Side-chain recognition of muconolactone Delta-isomerase by an antibody Fv

Muconolactone Delta-isomerase is a bacterial enzyme involved in the breakdown of aromatic compounds. Its sequence is: MEFLVRTVNNLPPDTPPERREELRRAERARARELREAGILKRLWRVPGTTGTVGLYEAADATELHDALASLPMFPWMTITVEPLATHPQEREA

The site is mostly helical. One stretch of the target runs from Arg19 to Ala37 and another from Glu63 to Ser70, with loop and strand residues such as Ile39, Glu57 and Pro72 alongside. Acidic side chains are plentiful, interspersed with small nonpolar patches.

The binder has a heavy chain (HC) and a light chain (LC), each numbered sequentially, and starts as: VH: QVQLVQSGAEVKKPGASVKVSCKASGYTFTRYDMHWVRQAPGQGLEWMGYINPKSGKTSYHQNFKDRVTMTRDTSISTAYMELSRLRSDDTAVYYCARGNIPASKSGGLGIWGQGTTVTVSS VL: DIVMSQSPSSLSASVGDRVTITCKSSQSLDYGFLANLFLAWYQQKPGKSPKLLIYWTSTRASGVPDRFSGSGSGTDFTLTISSLQPEDFATYYCQQSLKGITFGQGTKLEIK

A model of the two together, with the target as the first chain:
Amino acid sequence: MEFLVRTVNNLPPDTPPERREELRRAERARARELREAGILKRLWRVPGTTGTVGLYEAADATELHDALASLPMFPWMTITVEPLATHPQEREA
Amino acid sequence: QVQLVQSGAEVKKPGASVKVSCKASGYTFTRYDMHWVRQAPGQGLEWMGYINPKSGKTSYHQNFKDRVTMTRDTSISTAYMELSRLRSDDTAVYYCARGNIPASKSGGLGIWGQGTTVTVSS
Amino acid sequence: DIVMSQSPSSLSASVGDRVTITCKSSQSLDYGFLANLFLAWYQQKPGKSPKLLIYWTSTRASGVPDRFSGSGSGTDFTLTISSLQPEDFATYYCQQSLKGITFGQGTKLEIK
């Protein structure tokens, strides 16, 4: 089952630069693990923002939540989730 | 329902090898790391290592890395642990255990097999 | 290896008691900004597999009653059972995952 996940990062602007960089590095490393497991399929930057759009694959909402909650930045993310169904045109082969 | 079902009890002589299987069901086998943990009679838990079922990549505790091999067959959602050159102090219950959090070892071990008793005696 | 030392090794308590088990690591489990991610607690009854109770120091696993709570940081961690029930009679283990995985030696909880 695929999910379109939109995030906005609300890390406080006065976060020390060293801590911000540690969090970014850990976030990137965790995202790589999710990608290698086939859970995170694609990730896009929303231009001009700190926002992202991610295409995730998980068995259900609980598995998706566990993956998202494991991201280092999770406490500061605003997240919206859109579950995706197969479009009839994608079944035509 | 999520479950791990292990192979039956084994009796071995010193110097032999044992291969324990762990069949997973109720979840996507390749999304969670599989760990192996043993428990000697009356003793605590001892971590042996894990396998990433998607890649087949392993990480072993240094006490076992010369004697343990962890493998998997994704087509039947089954993990394997083989321990060679068995000694009497390898007598223990061997558990497979799945990571609680997808692709992570830091969220604990959320699902455990029933255990496989391996007895090594001369 | 990071050594995990539990205290006490065993204790007796009555139904309804508040019970606290401590776990001390030989190294800090704080890792930069990633504090609290590397400590878990398990319950094991005789002849049964371990059951995950707490992960990420204080997060209860699914189906674990509210009377179980975890806390701590650095090297010092606690598992608390706020009102002991007859089914809580078991051995409890802490576990670190910062460098490999190691378990504490266990704490046996017996009913008086």
């Amino acid at each position: 089952m695929e999910f379109l996940v939109r995030t906005v990062n609300n890390l406080p602007p006065d976060t020390p630069p060293e801590r911000r960089e540690e969090l970014r590095r850990a976030e990137r490393a965790r995202a790589r693990e999710l990608r290698e497991a086939g859970i995170l399929k694609r990730l896009w930057r929303v231009p001009g923002t700190t926002g992202t759009v991610g295409l995730y694959e998980a068995a259900d909402a609980t598995e998706l939540h566990d993956a998202l909650a494991s991201l280092p930045m999770f406490p500061w993310m605003t997240i919206t989730v859109e579950p995706l169904a197969t479009h009839p045109q994608e079944r035509e082969a | 329902q999520v479950q791990l079902v292990q192979s039956g009890a084994e009796v071995k002589k010193p110097g032999a090898s044992v291969k324990v299987s762990c069949k997973a069901s109720g979840y996507t086998f390749t999304r969670y790391d599989m760990h192996w943990v043993r428990q000697a009679p009356g003793q605590g838990l001892e971590w042996m290592g894990y396998i990433n079922p998607k890649s087949g990549k392993t990480s072993y505790h240094q006490n076992f890395k010369d004697r343990v091999t962890m493998t998997r067959d994704t087509s039947i959602s089954t993990a394997y642990m083989e321990l060679s050159r068995l000694r009497s102090d390898d007598t223990a219950v061997y558990y497979c255990a799945r990571g609680n959090i997808p692709a992570s070892k830091s969220g604990g071990l959320g699902i455990w097999g029933q255990g496989t008793t391996v007895t090594v005696s001369s | 290896d990071i050594v995990m030392s539990q205290s006490p090794s065993s204790l007796s308590a009555s139904v309804g008691d508040r019970v606290t088990i401590t776990c001390k690591s030989s190294q800090s489990l704080d890792y930069g900004f990633l504090a609290n991610l590397f400590l878990a607690w398990y319950q094991q009854k005789p002849g049964k597999s371990p059951k995950l109770l707490i992960y990420w120091t204080s997060t209860r696993a699914s189906g674990v009653p509210d009377r179980f709570s975890g806390s701590g940081s650095g090297t010092d961690f606690t598992l608390t059972i706020s009102s002991l029930q007859p089914e809580d009679f078991a051995t409890y283990y802490c576990q670190q995952s910062l460098k490999g995985i190691t378990f504490g030696q266990g704490t046996k909880l017996e009913i008086k």

Initially, the first HC loop meets target Glu57 and Glu63, the second lies against Glu36 and Ala37, and the third reaches Arg30 and Asp66. The LC covers target Arg19, Leu23 and the region around Ser70. All structures here are predicted, and every verdict on binding is computed from them rather than measured. Each variant is compared with the template, the best design up to that point.

Changing HC arginine 31 to histidine together with LC phenylalanine 33 to isoleucine is predicted to improve binding. The arginine forms salt bridges with target Glu57 and Glu63. Histidine gives these up but packs against both glutamates and Ile39, and hydrogen bonds to Glu63. The LC isoleucine keeps the phenylalanine's contacts with target Arg19 and Leu23, while packing shifts along the third HC loop, bringing HC Ala103 against target Leu34. Neither change can be credited alone, and both enter the template.

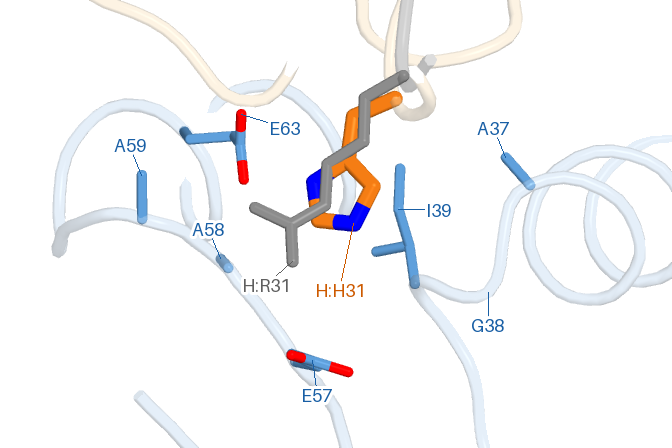
HC arginine 31 to histidine near target Ile39, Glu57 and Glu63, with the old side chain gray, the new one orange and the target's residues blue. The close-ups each come from a single predicted structure, whose polar contacts are dashed; the text counts only contacts that most of the models share.

The combination of HC histidine 31 to tyrosine and LC isoleucine 33 to phenylalanine is strongly disfavored by the calculation. No reliable bound arrangement emerges. Tyrosine may be too bulky to reproduce the histidine's hydrogen bond to target Glu63, but its effect cannot be separated from the return of phenylalanine.

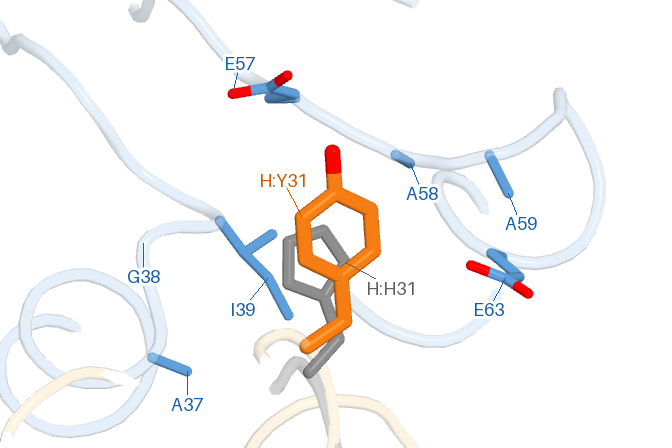
HC histidine 31 to tyrosine, with target Ile39, Glu57 and Glu63.

HC isoleucine 101 to phenylalanine is predicted to impair binding. Isoleucine only grazes target Arg30, Asp66 and Ser70, whereas the ring rests against Asp66. The added contact may be a poor one, since a nonpolar ring screens a carboxylate from water without offering it a hydrogen bond.

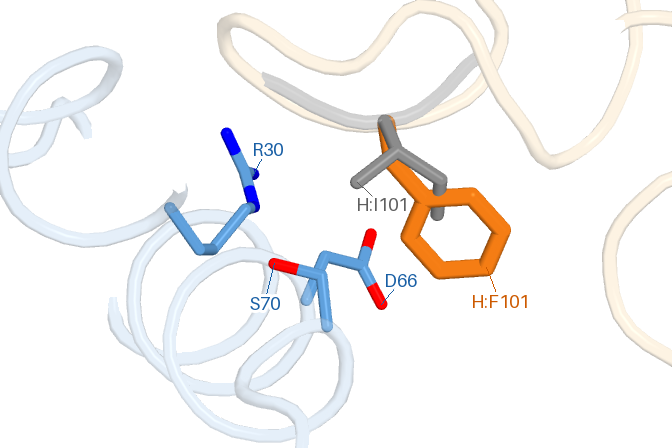
HC isoleucine 101 to phenylalanine, with target Arg30, Asp66 and Ser70.

HC alanine 103 to arginine is predicted to impair binding severely. The alanine's backbone hydrogen bonds to target Arg30, and the residue fits against Glu33 and Leu34. With arginine the complex cannot be modelled with confidence, plausibly because a long side chain prevents so close an approach.

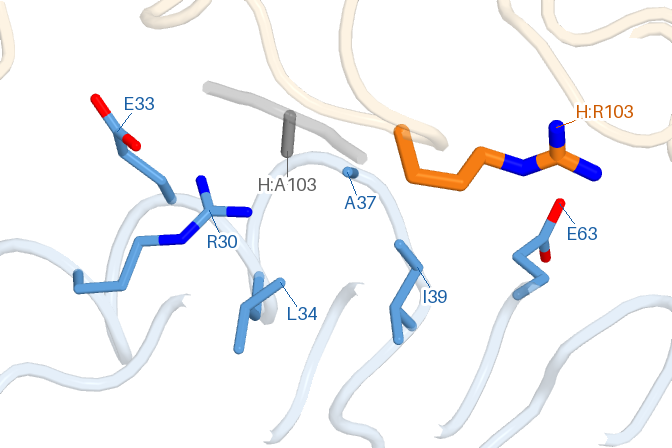
HC alanine 103 to arginine beside target Arg30, Glu33 and Leu34.

The calculation also strongly disfavors HC alanine 103 to aspartate. Although an acid could in principle pair with target Arg30, the Fv finds no definite placement. A carboxylate probably suits neither nonpolar Leu34 nor like-charged Glu33, the target residues that accommodate the alanine.

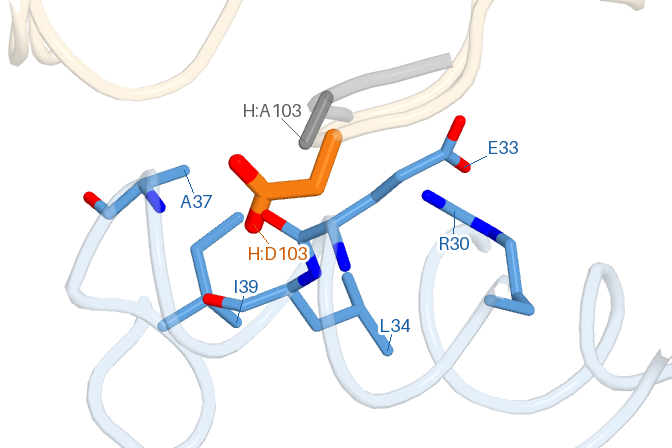
HC alanine 103 to aspartate, overlaid on the template's pose near target Arg30, Glu33 and Leu34.

LC leucine 37 to arginine is predicted to improve binding greatly. Leucine has no lasting contact with the target, but arginine packs against Ser70 and hydrogen bonds to its backbone. That serine lies at the end of a helix, where exposed carbonyl oxygens are likely to welcome a long, positively charged donor. A salt bridge also appears between HC Lys105 and target Glu33. This variant becomes the template.

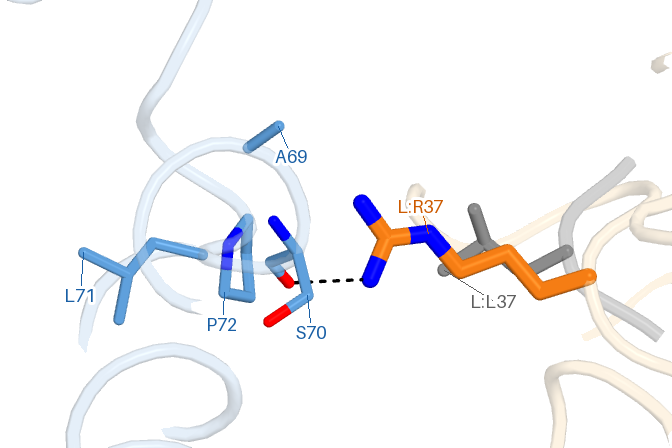
LC leucine 37 to arginine, with target Ala69, Ser70, Leu71 and Pro72.

Pairing HC tyrosine 32 to asparagine with LC arginine 37 to asparagine is heavily disfavored by the calculation. In the template, the tyrosine packs against and hydrogen bonds to target Glu63, while the arginine holds Ser70. The variant yields no trustworthy complex. Asparagine may be too short for either role, though the pair does not reveal which loss matters more.

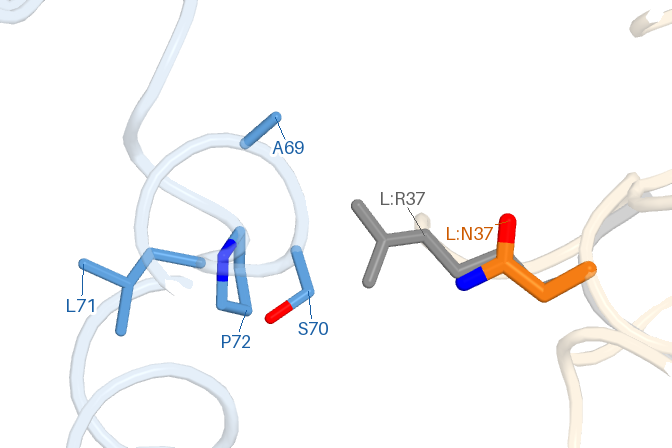
LC arginine 37 to asparagine near target Ser70 and Pro72.

On its own, HC tyrosine 32 to arginine is predicted to impair binding sharply. A salt bridge to target Glu63 replaces the tyrosine's hydrogen bond and packing. Elsewhere, HC Ala103 loses target Leu34 and HC Lys105 loses Glu33. The ring apparently helps seat the HC in a way that charge pairing cannot.

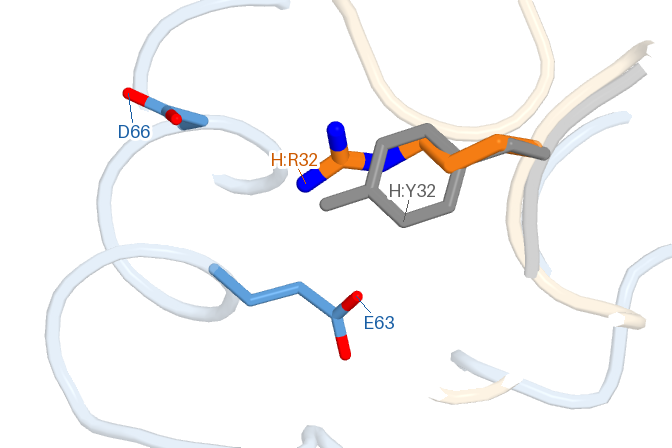
HC tyrosine 32 to arginine, with target Glu63 and Asp66.

HC alanine 103 to glutamate is strongly disfavored by the calculation. The alanine's fit against target Arg30 and Leu34 gives way to an uncertain arrangement. Since both charges fare badly here, the likely problem is added bulk or the burial of any charged group.

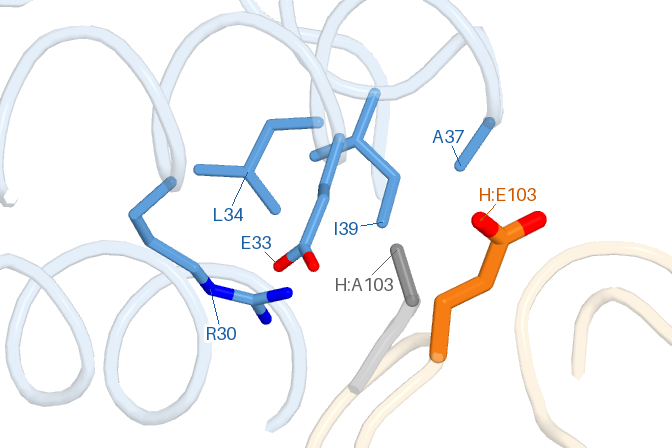
HC alanine 103 to glutamate beside target Arg30, Glu33 and Leu34.

Together, LC glycine 32 to serine and LC isoleucine 33 to methionine are predicted to impair binding greatly. In the current template the glycine brushes target Glu22, and the isoleucine lies against Glu22 and Leu23. The variant has no dependable bound structure, and either a restricted backbone or a longer, more flexible side chain could be responsible.

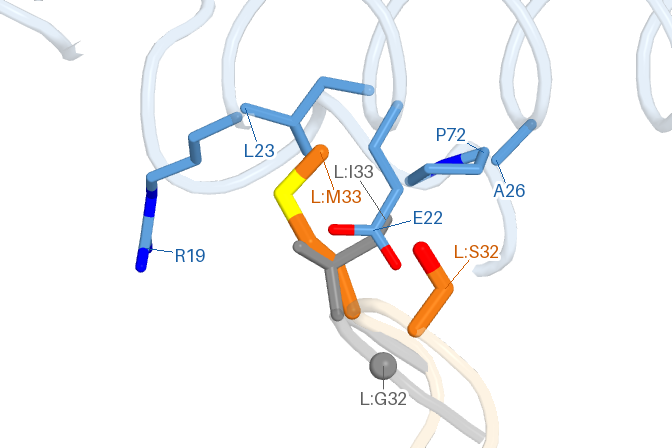
LC glycine 32 to serine and isoleucine 33 to methionine, overlaid on the template's pose near target Arg19, Glu22 and Leu23.

The calculation weighs heavily against LC glycine 32 to lysine. Target Glu22, which the glycine only skims, offers a possible charge partner, yet no convincing complex results. The loop may need a conformation that glycine adopts easily, or may lack room for a side chain.

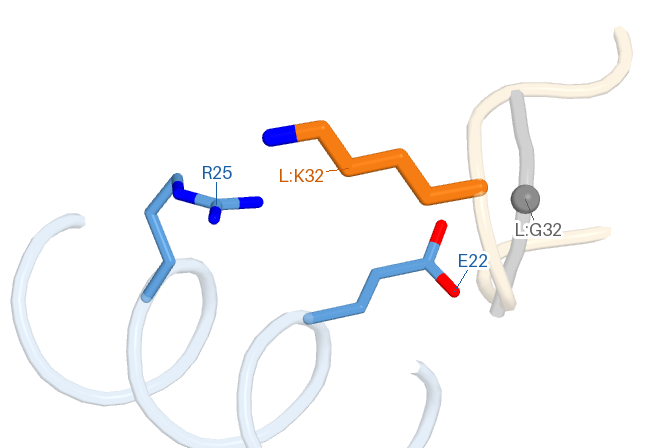
LC glycine 32 to lysine, overlaid on the template's pose near target Glu22 and Arg25.

LC isoleucine 33 to threonine is predicted to impair binding severely, leaving the Fv's position unresolved. Threonine is branched like isoleucine but is smaller and polar, which suggests that the patch at target Glu22 and Leu23 needs more hydrocarbon surface.

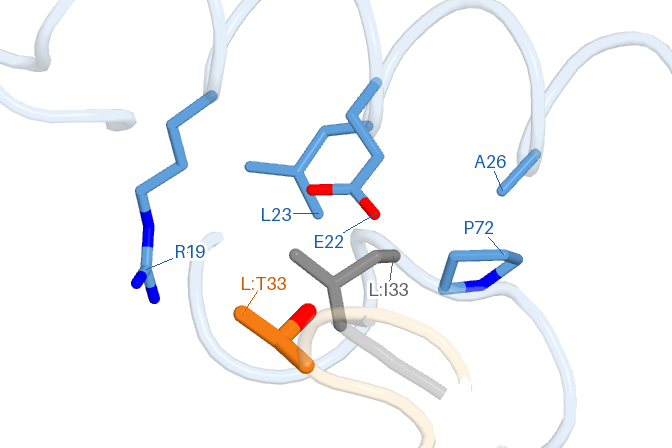
LC isoleucine 33 to threonine, overlaid on the template's pose near target Glu22 and Leu23.

HC asparagine 52 to alanine is favored by the calculation. Asparagine makes only marginal contact with target Glu36, and alanine makes none that persists, so the contacts do not explain the gain. The alanine joins the template.

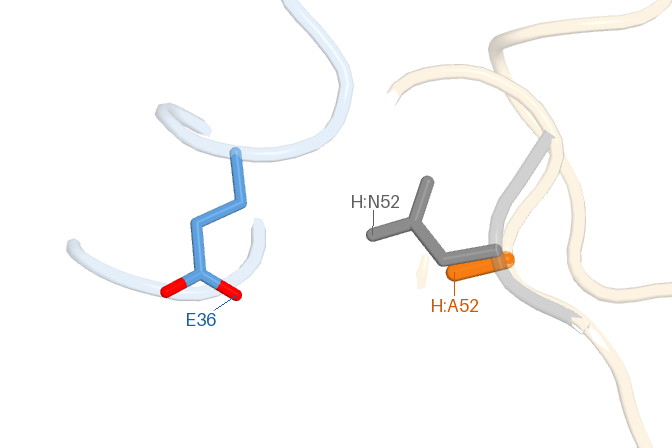
HC asparagine 52 to alanine, with target Glu36.

Changing LC arginine 37 to leucine is predicted to impair binding. The hydrogen bond and packing at target Ser70 disappear, as do the contacts of HC Ala103 with target Leu34 and HC Lys105 with Glu33. The arginine thus seems to steady the interface across both chains.

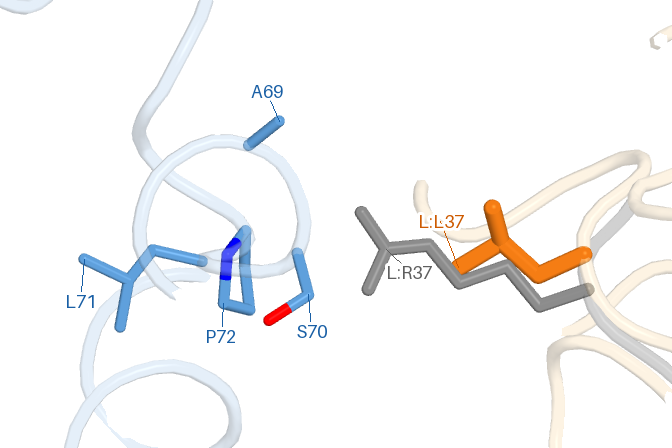
LC arginine 37 to leucine, with target Ala69 through Pro72.

HC lysine 105 to arginine leaves predicted binding essentially unchanged. Both residues form a salt bridge with target Glu33, so the positive charge appears to matter more than the group carrying it. The template keeps lysine.

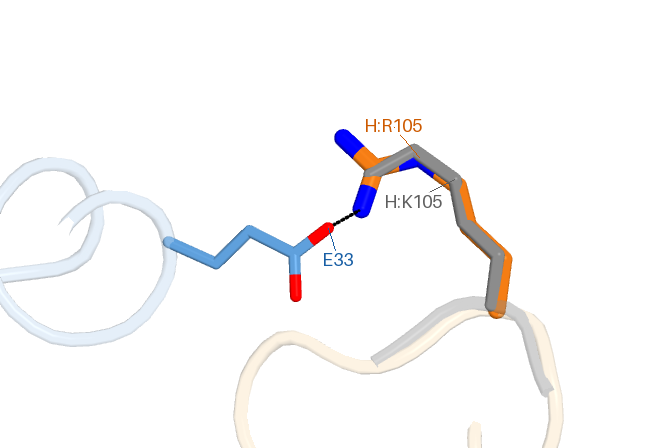
HC lysine 105 to arginine, with target Glu33.

As a single change, LC arginine 37 to asparagine is disfavored by the calculation. Asparagine does not maintain contact with target Ser70, and the bridge from HC Lys105 to target Glu33 is lost. A hydrogen bond donor seems insufficient without the arginine's reach or charge. The penalty is milder than when HC Tyr32 also changes, suggesting that the tyrosine's loss contributes in that pair.

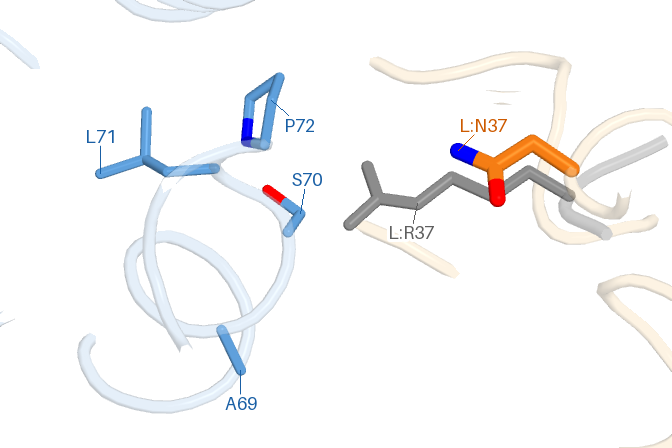
LC arginine 37 to asparagine, with target Ala69 through Pro72.

LC tryptophan 56 to valine is predicted to impair binding. The broad indole rests on target Ser70, whereas valine appears too small to span the gap. HC Ala103 also loses its packing against target Leu34.

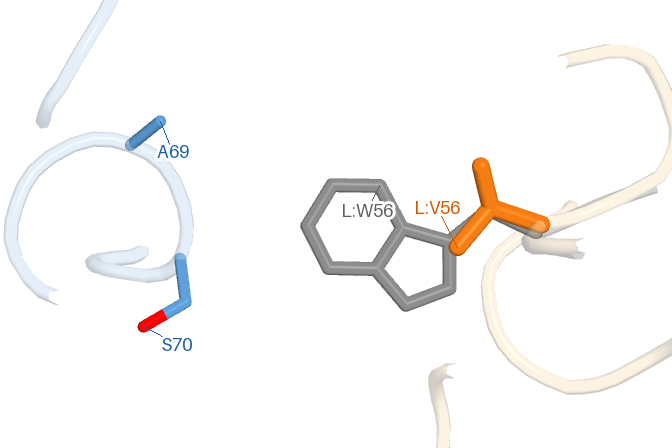
LC tryptophan 56 to valine, with target Ala69 and Ser70.

The calculation disfavors HC lysine 105 to proline. The salt bridge to target Glu33 goes unreplaced, and HC Ala103 parts from target Leu34. Besides removing the charge, proline may constrain the loop unfavorably.

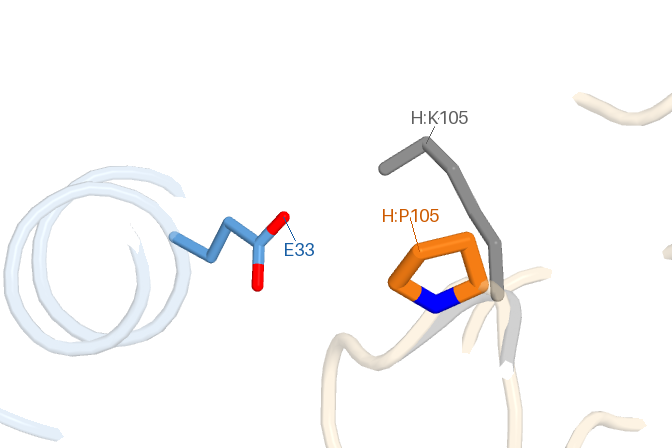
HC lysine 105 to proline, with target Glu33.

The best design overall carries HC His31, HC Ala52, LC Ile33 and LC Arg37. It is predicted to bind far better than the start, and its interface is modelled with confidence. Its sequence is: VH: QVQLVQSGAEVKKPGASVKVSCKASGYTFTHYDMHWVRQAPGQGLEWMGYIAPKSGKTSYHQNFKDRVTMTRDTSISTAYMELSRLRSDDTAVYYCARGNIPASKSGGLGIWGQGTTVTVSS VL: DIVMSQSPSSLSASVGDRVTITCKSSQSLDYGILANRFLAWYQQKPGKSPKLLIYWTSTRASGVPDRFSGSGSGTDFTLTISSLQPEDFATYYCQQSLKGITFGQGTKLEIK

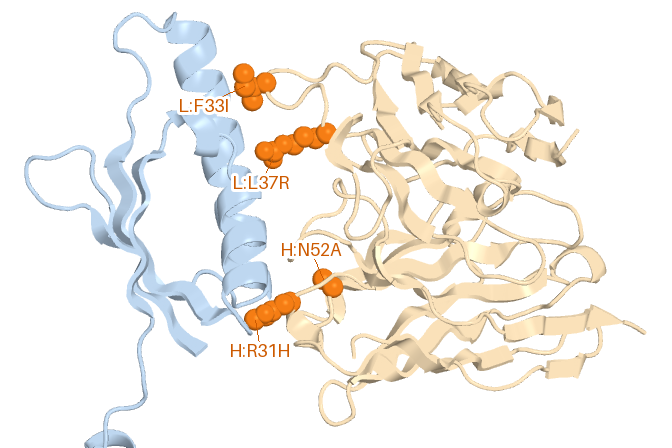
The whole final complex, with the target pale blue, the binder pale orange and side chains that differ from the start as orange spheres.

Against this target, the predictions favor a binder that engages both helical stretches. At target Ser70 they prefer a long cationic donor, LC Arg37, alongside a broad aromatic, LC Trp56. At target Glu63 they prefer rings that both pack and hydrogen bond, HC Tyr32 and HC His31, although the histidine's benefit is seen only in a pair. Target Glu33 is served by either lysine or arginine at HC 105. Close approaches suit small or aliphatic residues: HC Ala103 by target Arg30 and Leu34, and LC Gly32 and Ile33 by target Glu22 and Leu23. Alanine is also preferred to asparagine at the peripheral HC 52.

The predictions argue against charged residues at HC 103, phenylalanine at HC 101, proline at HC 105, threonine at LC 33 and shorter side chains at LC 37 or 56. They also disfavor arginine at HC 32 and lysine at LC 32, despite the glutamate near each. Even on this acidic surface, positive charge appears to help only where the side chain also fits.